# Editing a nanobody against the flagellar chaperone FliS

The starting design was a 124-residue nanobody with all three CDR loops set against a mostly helical face of FliS, a bacterial flagellar secretion chaperone. All structures and binding effects described here were predicted by computer, not measured in a laboratory.

Target sequence: MVKTVYNYLENQVKNADPLDLVIMLYGKAIACLKISKNTIEAGLNTPEDVKKKAENLSKATEIIAYLQGSLNFEKGGEIAKNLNEVYQTLLNELLVANSRNDVQKIADSIEVLEKLKKTWEELKCQDQT

Starting nanobody: QVQLVESGGGLVQAGGSLTLSCVASGRTSSIDAMGWFRQAPGKEREFVAAIILLIGRTNYADSVKGRFTISRDDAKNTVYLQMNSLKPEETAVYYCAAARTSGRLRRASTYNYWGQGTQVTVSS

Predicted starting complex, target first:
């Protein structure tokens, strides 16, 4: 586990309910992917650019892999199965994106993560009506 | 812009079954949820069922729970409504709808796009 992800989780887990933690992890993964995408679009002009791109993609995939490994199939049923497939697709696409510097695959992955984050935020808020 | 086209409506005897389909086209990546509403003559449009496309969570009106099933085929951008044990009072125009949100899916005002509707007639 990357030390940065571990430190983020330790601080946030102490004070957050599980859904809030998931939402924050989506936000971190999205931020990392945006950094990688922007670094590629700027041209990868230095070895530091390549390192920055690779480290941020790796951090995002570690977060997604953690979320996938945390799924409770017994309690989550069909929803957990659907999420597992979404996470696996994201991991596969980001592996290719990293090897090929494929900006479009990164952008598509950001869109999926943004939809997931939005979905959980809206479900968290919809208990009354 | 998203276009929704319903199909599968028709005449069916009470106690029978019918499957409605709704094909979405256009900028479908903006759609978070799809649902079905129905409107009988002289009545308000009422909620039937909805599904959150990304996670597969479903919601049903109490009057149809256990008899109707909403499902999706992501490869075809299609949502289905399987209707079993149909009752004459379920005669209505059935509308497909799509929303750019996953919350408050029982409210018609939540939905941004609507189909033209398909007639379902349940005879005694």
């Amino acid at each position: 586990m990357v030390k940065t992800v571990y430190n983020y989780l330790e601080n946030q887990v102490k004070n957050a309910d599980p859904l809030d933690l998931v939402i924050m992890l989506y936000g971190k993964a999205i931020a990392c992917l945006k950094i990688s995408k922007n670094t590629i679009e700027a041209g990868l002009n230095t070895p530091e650019d390549v390192k920055k791109k690779a480290e941020n993609l790796s951090k995002a995939t570690e977060i997604i892999a953690y979320l996938q490994g945390s799924l409770n199939f017994e309690k989550g049923g069909e929803i957990a199965k659907n999420l597992n497939e979404v996470y696996q697709t994201l991991l596969n696409e980001l592996l290719v994106a990293n090897s090929r510097n494929d900006v479009q695959k990164i952008a598509d992955s950001i869109e999926v993560l943004e939809k997931l984050k939005k979905t959980w935020e809206e479900l968290k808020c919809q208990d009354q009506t | 812009q998203v276009q929704l086209v319903e199909s599968g409506g028709g005449l069916v005897q009470a106690g029978g079954s019918l499957t409605l389909s709704c094909v979405a086209s256009g900028r479908t990546s903006s759609i978070d949820a799809m649902g079905w509403f129905r409107q009988a003559p002289g009545k308000e449009r009422e909620f039937v069922a909805a599904i959150i496309l990304l996670i597969g969570r479903t919601n049903y009106a109490d009057s149809v729970k256990g008899r109707f099933t909403i499902s999706r085929d992501d490869a075809k951008n299609t949502v289905y409504l399987q209707m079993n044990s149909l009752k004459p009072e379920e005669t209505a125009v059935y509308y497909c709808a799509a929303a750019r949100t996953s919350g408050r899916l029982r409210r018609a005002s939540t939905y941004n796009y609507w189909g033209q509707g398909t007639q379902v007639t349940v005879s005694s």

Residues are numbered sequentially along each chain, with no antibody scheme. In CDR1, Ser29 made a backbone hydrogen bond to the target's Lys115, while Asp32 formed a salt bridge with its Lys118 and lay near the like-charged Glu122. CDR2 did most of the packing: Ile52 met the target's Leu123, Leu54 its Lys115 and Leu116, Ile55 its Trp120, and Arg57 its Ile79 and Leu123. CDR3 hydrogen-bonded along the target's Lys118, Glu122, Gln126 and Thr129.

## Mutant 1: positions 31 and 57

With leucine in place of Ile31 and glutamate in place of Arg57, predicted binding fell far below that of the starting design.

Ile31 had only grazed the target's Lys115, while Arg57 had rested on its Ile79 and Leu123. A carboxylate may suit that greasy patch poorly, but the mutant had no reliable pose from which to check.

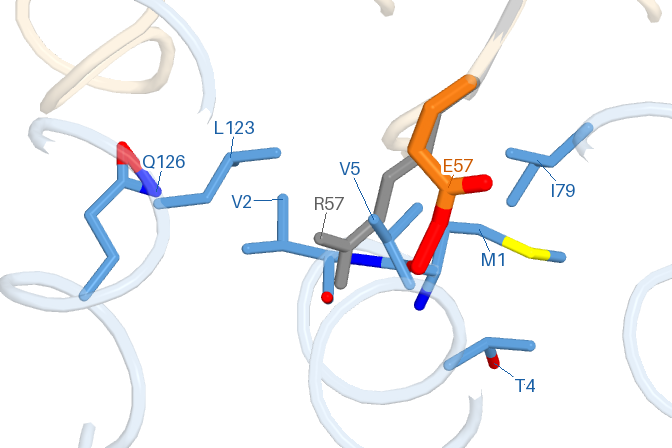
Glutamate in place of Arg57 near the target's Ile79 and Leu123, with the old side chain gray, the new one orange and target residues blue. These views use one predicted model apiece and draw its polar contacts as dashes; the text goes by what most predictions agree on, which may be fewer bonds.

## Mutant 2: positions 29, 54 and 104

The predicted result of lysine in place of Ser29, isoleucine in place of Leu54 and phenylalanine in place of Arg104 was a gain in binding.

Positions 29 and 54 kept their target partners. Phe104 retained a backbone hydrogen bond to the target's Gln126 and traded arginine's bond to Thr129 for packing against Gln126. A ring lying on glutamine is a plausible benefit, though no edit could be credited alone. All three were carried forward in the new best design so far.

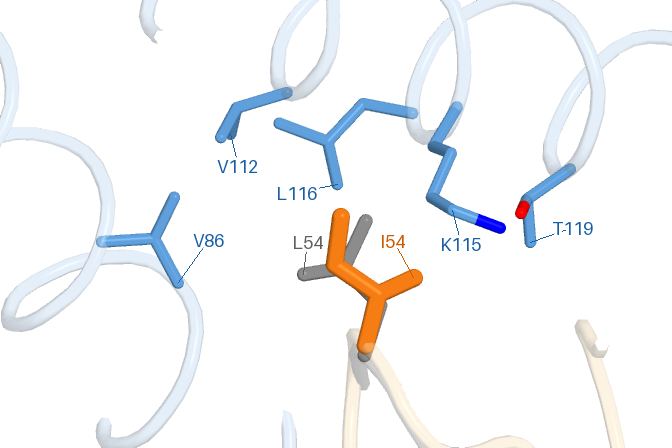
Isoleucine in place of Leu54, with the target's Val112, Lys115 and Leu116.

## Mutant 3: positions 29, 102 and 104

Once it had serine in place of Lys29, alanine in place of Ser102 and asparagine in place of Phe104, the binder was predicted to grip far more loosely than the best design so far.

No dependable pose emerged. Ser102 had touched the target's Thr119 and made a backbone bond to Glu122. Losing its hydroxyl, or the ring against Gln126, may have unsettled CDR3.

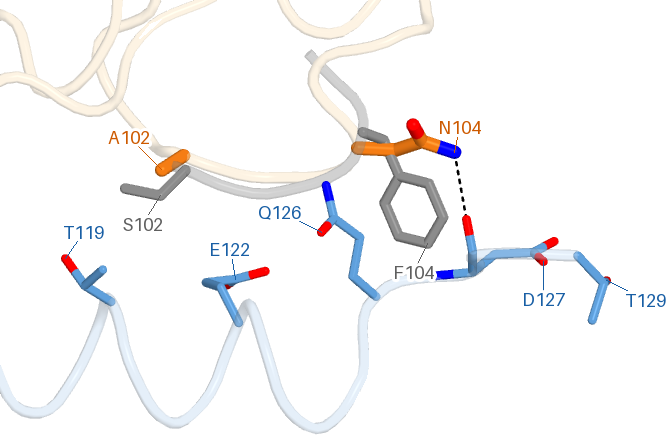
Alanine in place of Ser102 and asparagine in place of Phe104, near the target's Thr119, Glu122 and Gln126.

## Mutant 4: positions 101 and 104

Tyrosine in place of both Thr101 and Phe104 sent predicted binding sharply down from the best design so far.

Thr101 had hydrogen-bonded to the target's Glu122. Tyrosine also has a hydroxyl, but holds it much farther from the backbone and may not have fitted. The complex could not be modelled with confidence, leaving each tyrosine's role unclear.

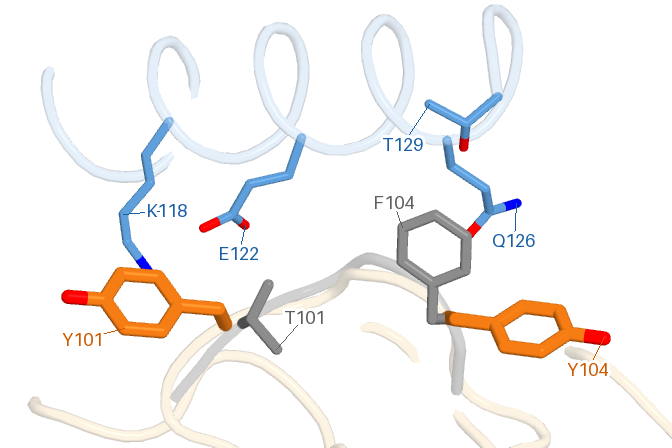
Tyrosine in place of Thr101 and Phe104, laid onto the earlier design's pose near the target's Glu122 and Gln126.

## Mutant 5: positions 56 and 57

For glutamate in place of Gly56 and phenylalanine in place of Arg57, the prediction was a large loss of binding.

Gly56 had just brushed the target's Asn82, and Arg57 had leaned on its Ile79. Added charge and a rigid ring might have disturbed the loop, but there was no trustworthy pose to show it.

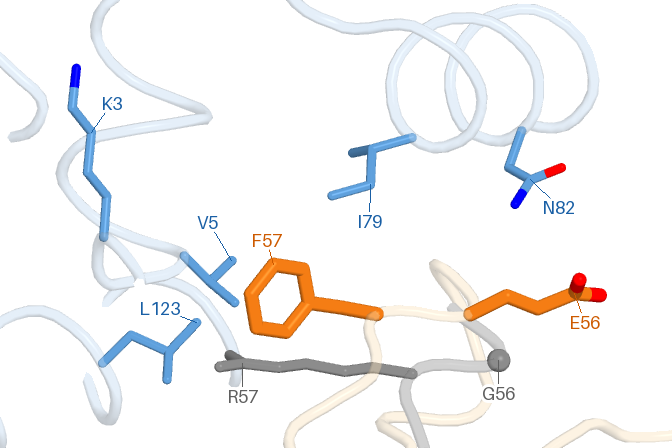
Glutamate in place of Gly56 and phenylalanine in place of Arg57, near the target's Ile79 and Asn82.

## Mutant 6: positions 57 and 106

Given alanine in place of Arg57 and glutamate in place of Arg106, the binder was expected to hold on more tightly than the best design so far.

Alanine still reached the target's Ile79, so that contact needed no long side chain. Arg106 had lacked a steady partner, and Glu106 only skimmed the target's Gln126. Shedding positive charge may have helped, but the contacts offered little explanation. Both edits were kept.

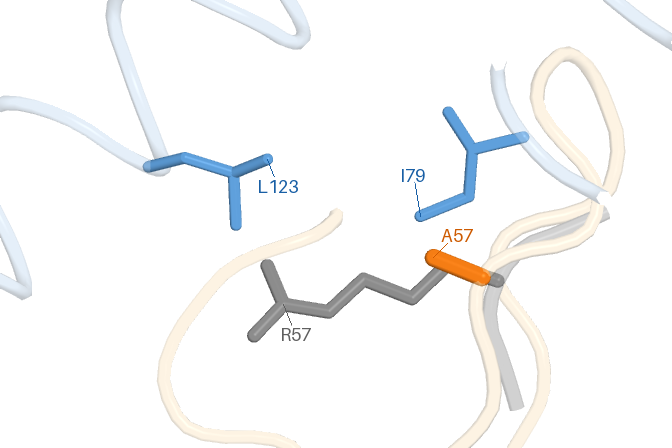
Alanine in place of Arg57, with the target's Ile79 and Leu123.

## Mutant 7: positions 54 and 104

Methionine in place of Ile54 and serine in place of Phe104 left predicted binding far below the best design so far.

Met54 added the target's Val112 to its packing against Lys115 and Leu116. Ser104 kept the backbone bond to the target's Gln126 but no longer packed against it. That lost surface, or methionine's flexibility, may have outweighed the extra reach.

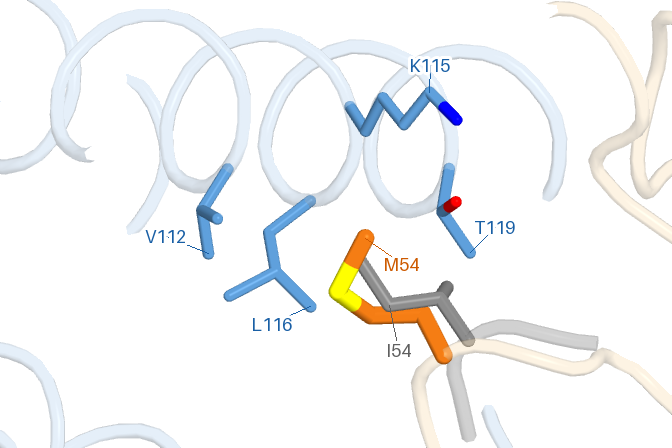
Methionine in place of Ile54, with the target's Val112, Lys115 and Leu116.

## Mutant 8: positions 57 and 104

The computed effect of tyrosine in place of Ala57 and arginine in place of Phe104 was a loss of binding.

Tyr57 hydrogen-bonded to the backbone of the target's Met1 and packed against Met1, Val5 and Ile79. Arg104 kept its hold on Gln126 and regained the bond to Thr129. These richer contacts did not explain the loss, although Met1 and Thr129 are chain ends and may make poor anchors.

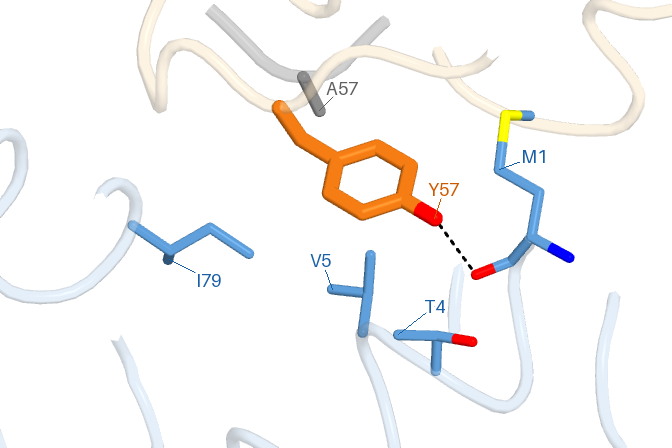
Tyrosine in place of Ala57, with the target's Met1, Val5 and Ile79.

## Mutant 9: positions 32 and 54

With isoleucine in place of Asp32 and leucine in place of Ile54, the modelled grip was far looser than that of the best design so far.

By now Asp32 formed salt bridges with the target's Lys115 and Lys118, which isoleucine cannot do. That seemed the likelier cause, since the starting design had accommodated Leu54, but no convincing pose was found.

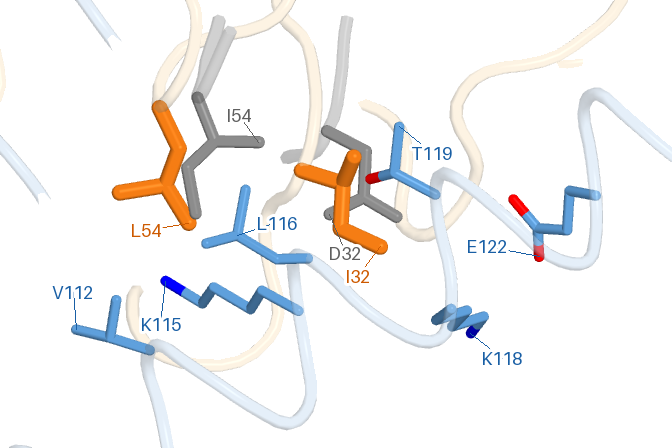
Isoleucine in place of Asp32 and leucine in place of Ile54, near the target's Lys115, Leu116 and Lys118.

## Mutant 10: position 32

Leucine in place of Asp32, on its own, drove predicted binding steeply down from the best design so far.

Leucine packed against the target's Lys115 and Lys118, but the salt bridges were gone. The binder's Thr101 also lost its hydrogen bond to the target's Glu122. Aspartate thus appeared both to pair with the lysines and to help keep CDR3 seated.

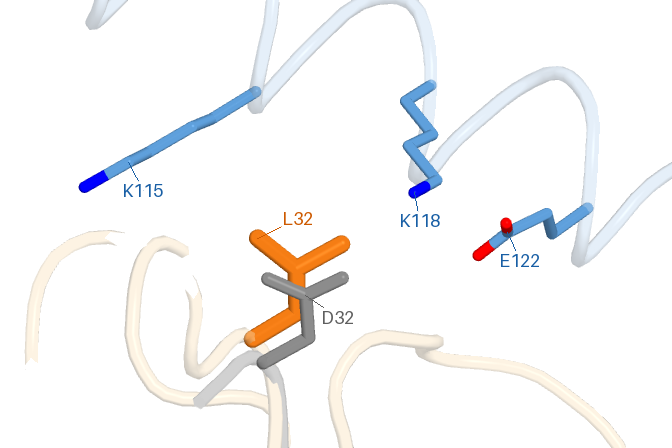
Leucine in place of Asp32, with the target's Lys115, Lys118 and Glu122.

## Mutant 11: positions 29 and 104

The prediction for tyrosine in place of Lys29 and threonine in place of Phe104 was weaker binding.

Both positions kept their backbone hydrogen bonds, to the target's Lys115 and Gln126 respectively. The visible difference was that little Thr104 no longer packed against Gln126, which may account for some of the decline.

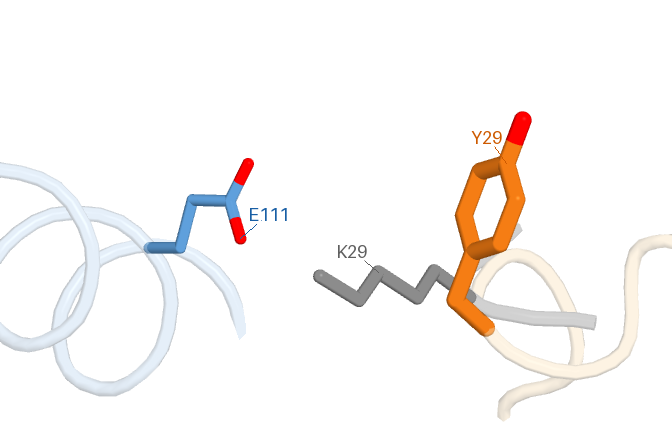
Tyrosine in place of Lys29, near the target's Glu111.

## Mutant 12: positions 54 and 104

Once leucine stood in place of Ile54 and arginine in place of Phe104, the binder was expected to hold less firmly than the best design so far.

Both edits restored starting residues. Leu54 met the same target residues as isoleucine, while Arg104 exchanged packing on Gln126 for the bond to Thr129. This suggested that Ile54, Phe104 or both had contributed to mutant 2's gain.

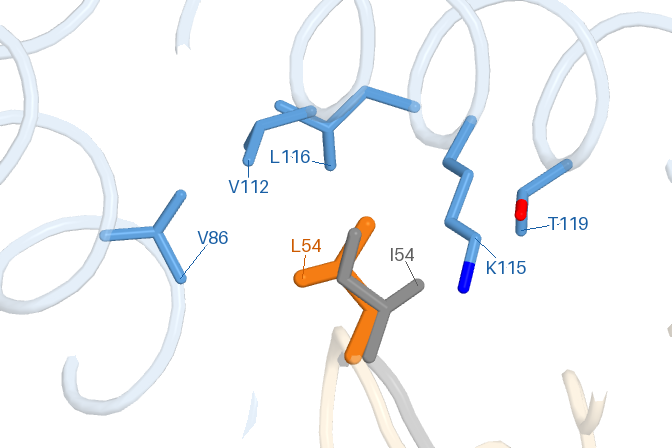
Leucine in place of Ile54, with the target's Val112, Lys115 and Leu116.

## Mutant 13: positions 32 and 54

Asparagine in place of Asp32 and arginine in place of Ile54 put predicted binding far beneath the best design so far.

Asparagine has aspartate's shape without its charge, and arginine brought a positive charge to a position that had packed on the target's Lys115 and Leu116. Either could be unwelcome beside lysines, though the pose was too uncertain to tell.

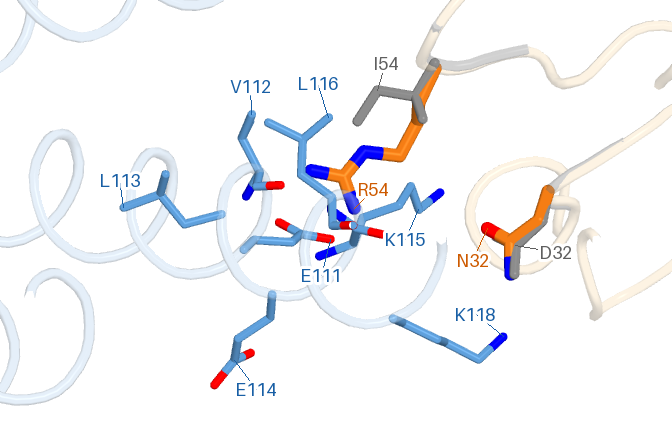
Asparagine in place of Asp32 and arginine in place of Ile54, laid onto the earlier design's pose near the target's Lys115, Leu116 and Lys118.

## Mutant 14: position 32

The computed outcome for glutamate in place of Asp32 was a large loss of binding.

Glu32 packed against the target's Lys118 and kept that salt bridge, but lost the one to Lys115 and remained near the like-charged Glu122. Charge alone was apparently not enough: an extra methylene seemed to misplace the carboxylate.

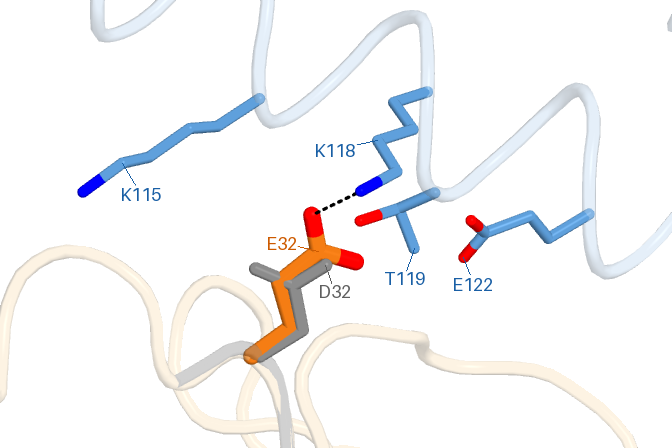
Glutamate in place of Asp32, with the target's Lys115, Lys118 and Glu122.

## Mutant 15: position 56

With lysine in place of Gly56, the binder was predicted to grip more tightly than the best design so far.

Glycine had hardly reached the target's Asn82, whereas lysine packed against it. A flexible chain with a water-friendly tip plausibly suits that polar neighbour. The gain belonged to this edit alone, and it was carried forward.

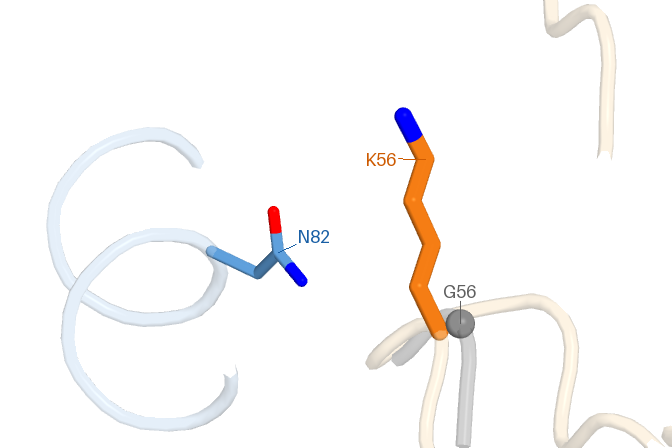
Lysine in place of Gly56, beside the target's Asn82.

## Mutant 16: positions 29, 55 and 101

Serine in place of Lys29, tyrosine in place of Ile55 and valine in place of Thr101 dropped predicted binding far below the best design so far.

Ile55 had nestled against the target's Leu83 and Trp120, where tyrosine may be too bulky. Valine lacks the hydroxyl that threonine could offer the target's Glu122. Without a credible pose, these possibilities could not be separated from the edit at 29.

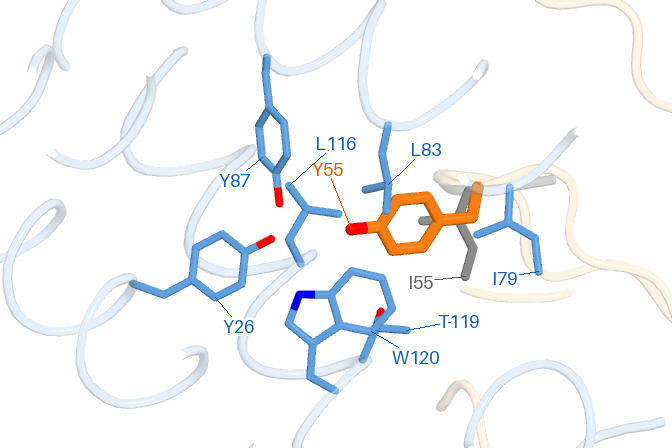
Tyrosine in place of Ile55, laid onto the earlier design's pose near the target's Leu83 and Trp120.

## Mutant 17: positions 56 and 103

For leucine in place of Lys56 and tyrosine in place of Gly103, the predicted loss of binding was large.

Leu56 still packed on the target's Asn82, and Tyr103 pressed against Glu122 and Gln126, which glycine had scarcely touched. The contacts did not explain the drop. CDR3 may need glycine's flexibility, or Asn82 may prefer a less greasy partner.

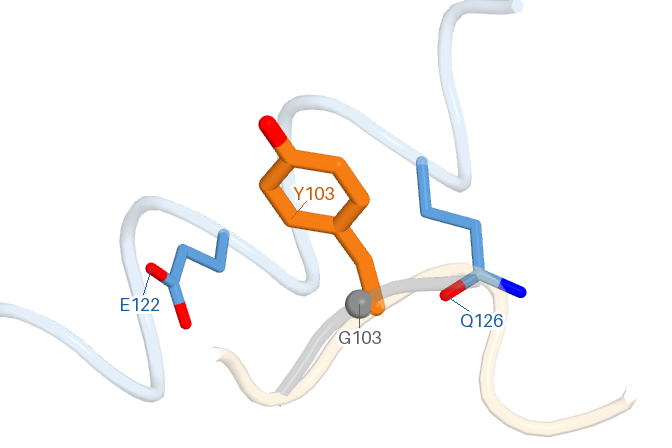
Tyrosine in place of Gly103, with the target's Glu122 and Gln126.

## Mutant 18: positions 100 and 104

Once given proline in place of Arg100 and methionine in place of Phe104, the binder had a looser predicted grip than the best design so far.

Pro100 kept the backbone bond to the target's Lys118, and Met104 preserved both the bond and the packing at Gln126. With the same contacts in place, the cause remained unclear.

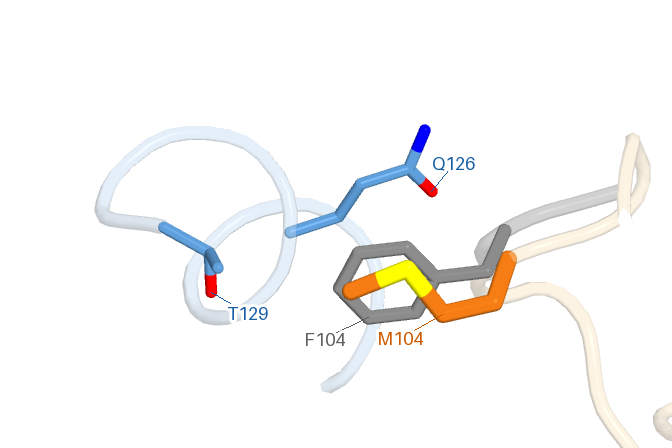
Methionine in place of Phe104, near the target's Gln126 and Thr129.

## What FliS wants from a binder

The best design overall was mutant 15, carrying Lys29, Ile54, Lys56, Ala57, Phe104 and Glu106. Its predicted binding was far better than the starting design's, and its interface was modelled with moderate confidence.

Final nanobody: QVQLVESGGGLVQAGGSLTLSCVASGRTKSIDAMGWFRQAPGKEREFVAAIILIIKATNYADSVKGRFTISRDDAKNTVYLQMNSLKPEETAVYYCAAARTSGFLERASTYNYWGQGTQVTVSS

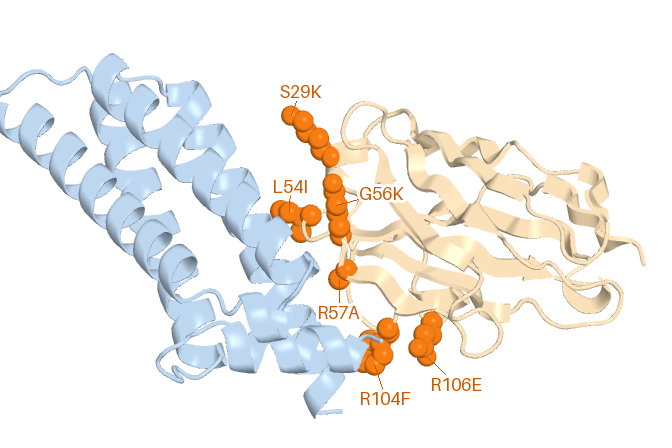
The final complex, with the target pale blue, the binder pale orange and side chains that differ from the start as orange spheres.

Most clearly, the predictions favored aspartate at binder position 32, short and negative, bridging the target's Lys115 and Lys118. Leucine and glutamate each caused a large predicted loss there.

In CDR2 they favored compact hydrophobic residues: Ile52 on the target's Leu123, Ile54 on Lys115 and Leu116, Ile55 on Leu83 and Trp120, and Ala57 on Ile79. Lysine at 56, against the target's Asn82, was the only gain traced to a single edit.

In CDR3 they favored keeping Thr101 and Ser102 bonded to the target's Glu122, glycine at 103, and phenylalanine at 104 against Gln126. These preferences were less certain, because those positions were only edited alongside others.

The predictions argued against altering Asp32, putting aromatic bulk at 55, 57, 101 or 103, or shrinking 104, with all but the first resting on combined edits. They also gave no reason to add contacts for their own sake, since several mutants touched more of FliS yet were expected to bind less well.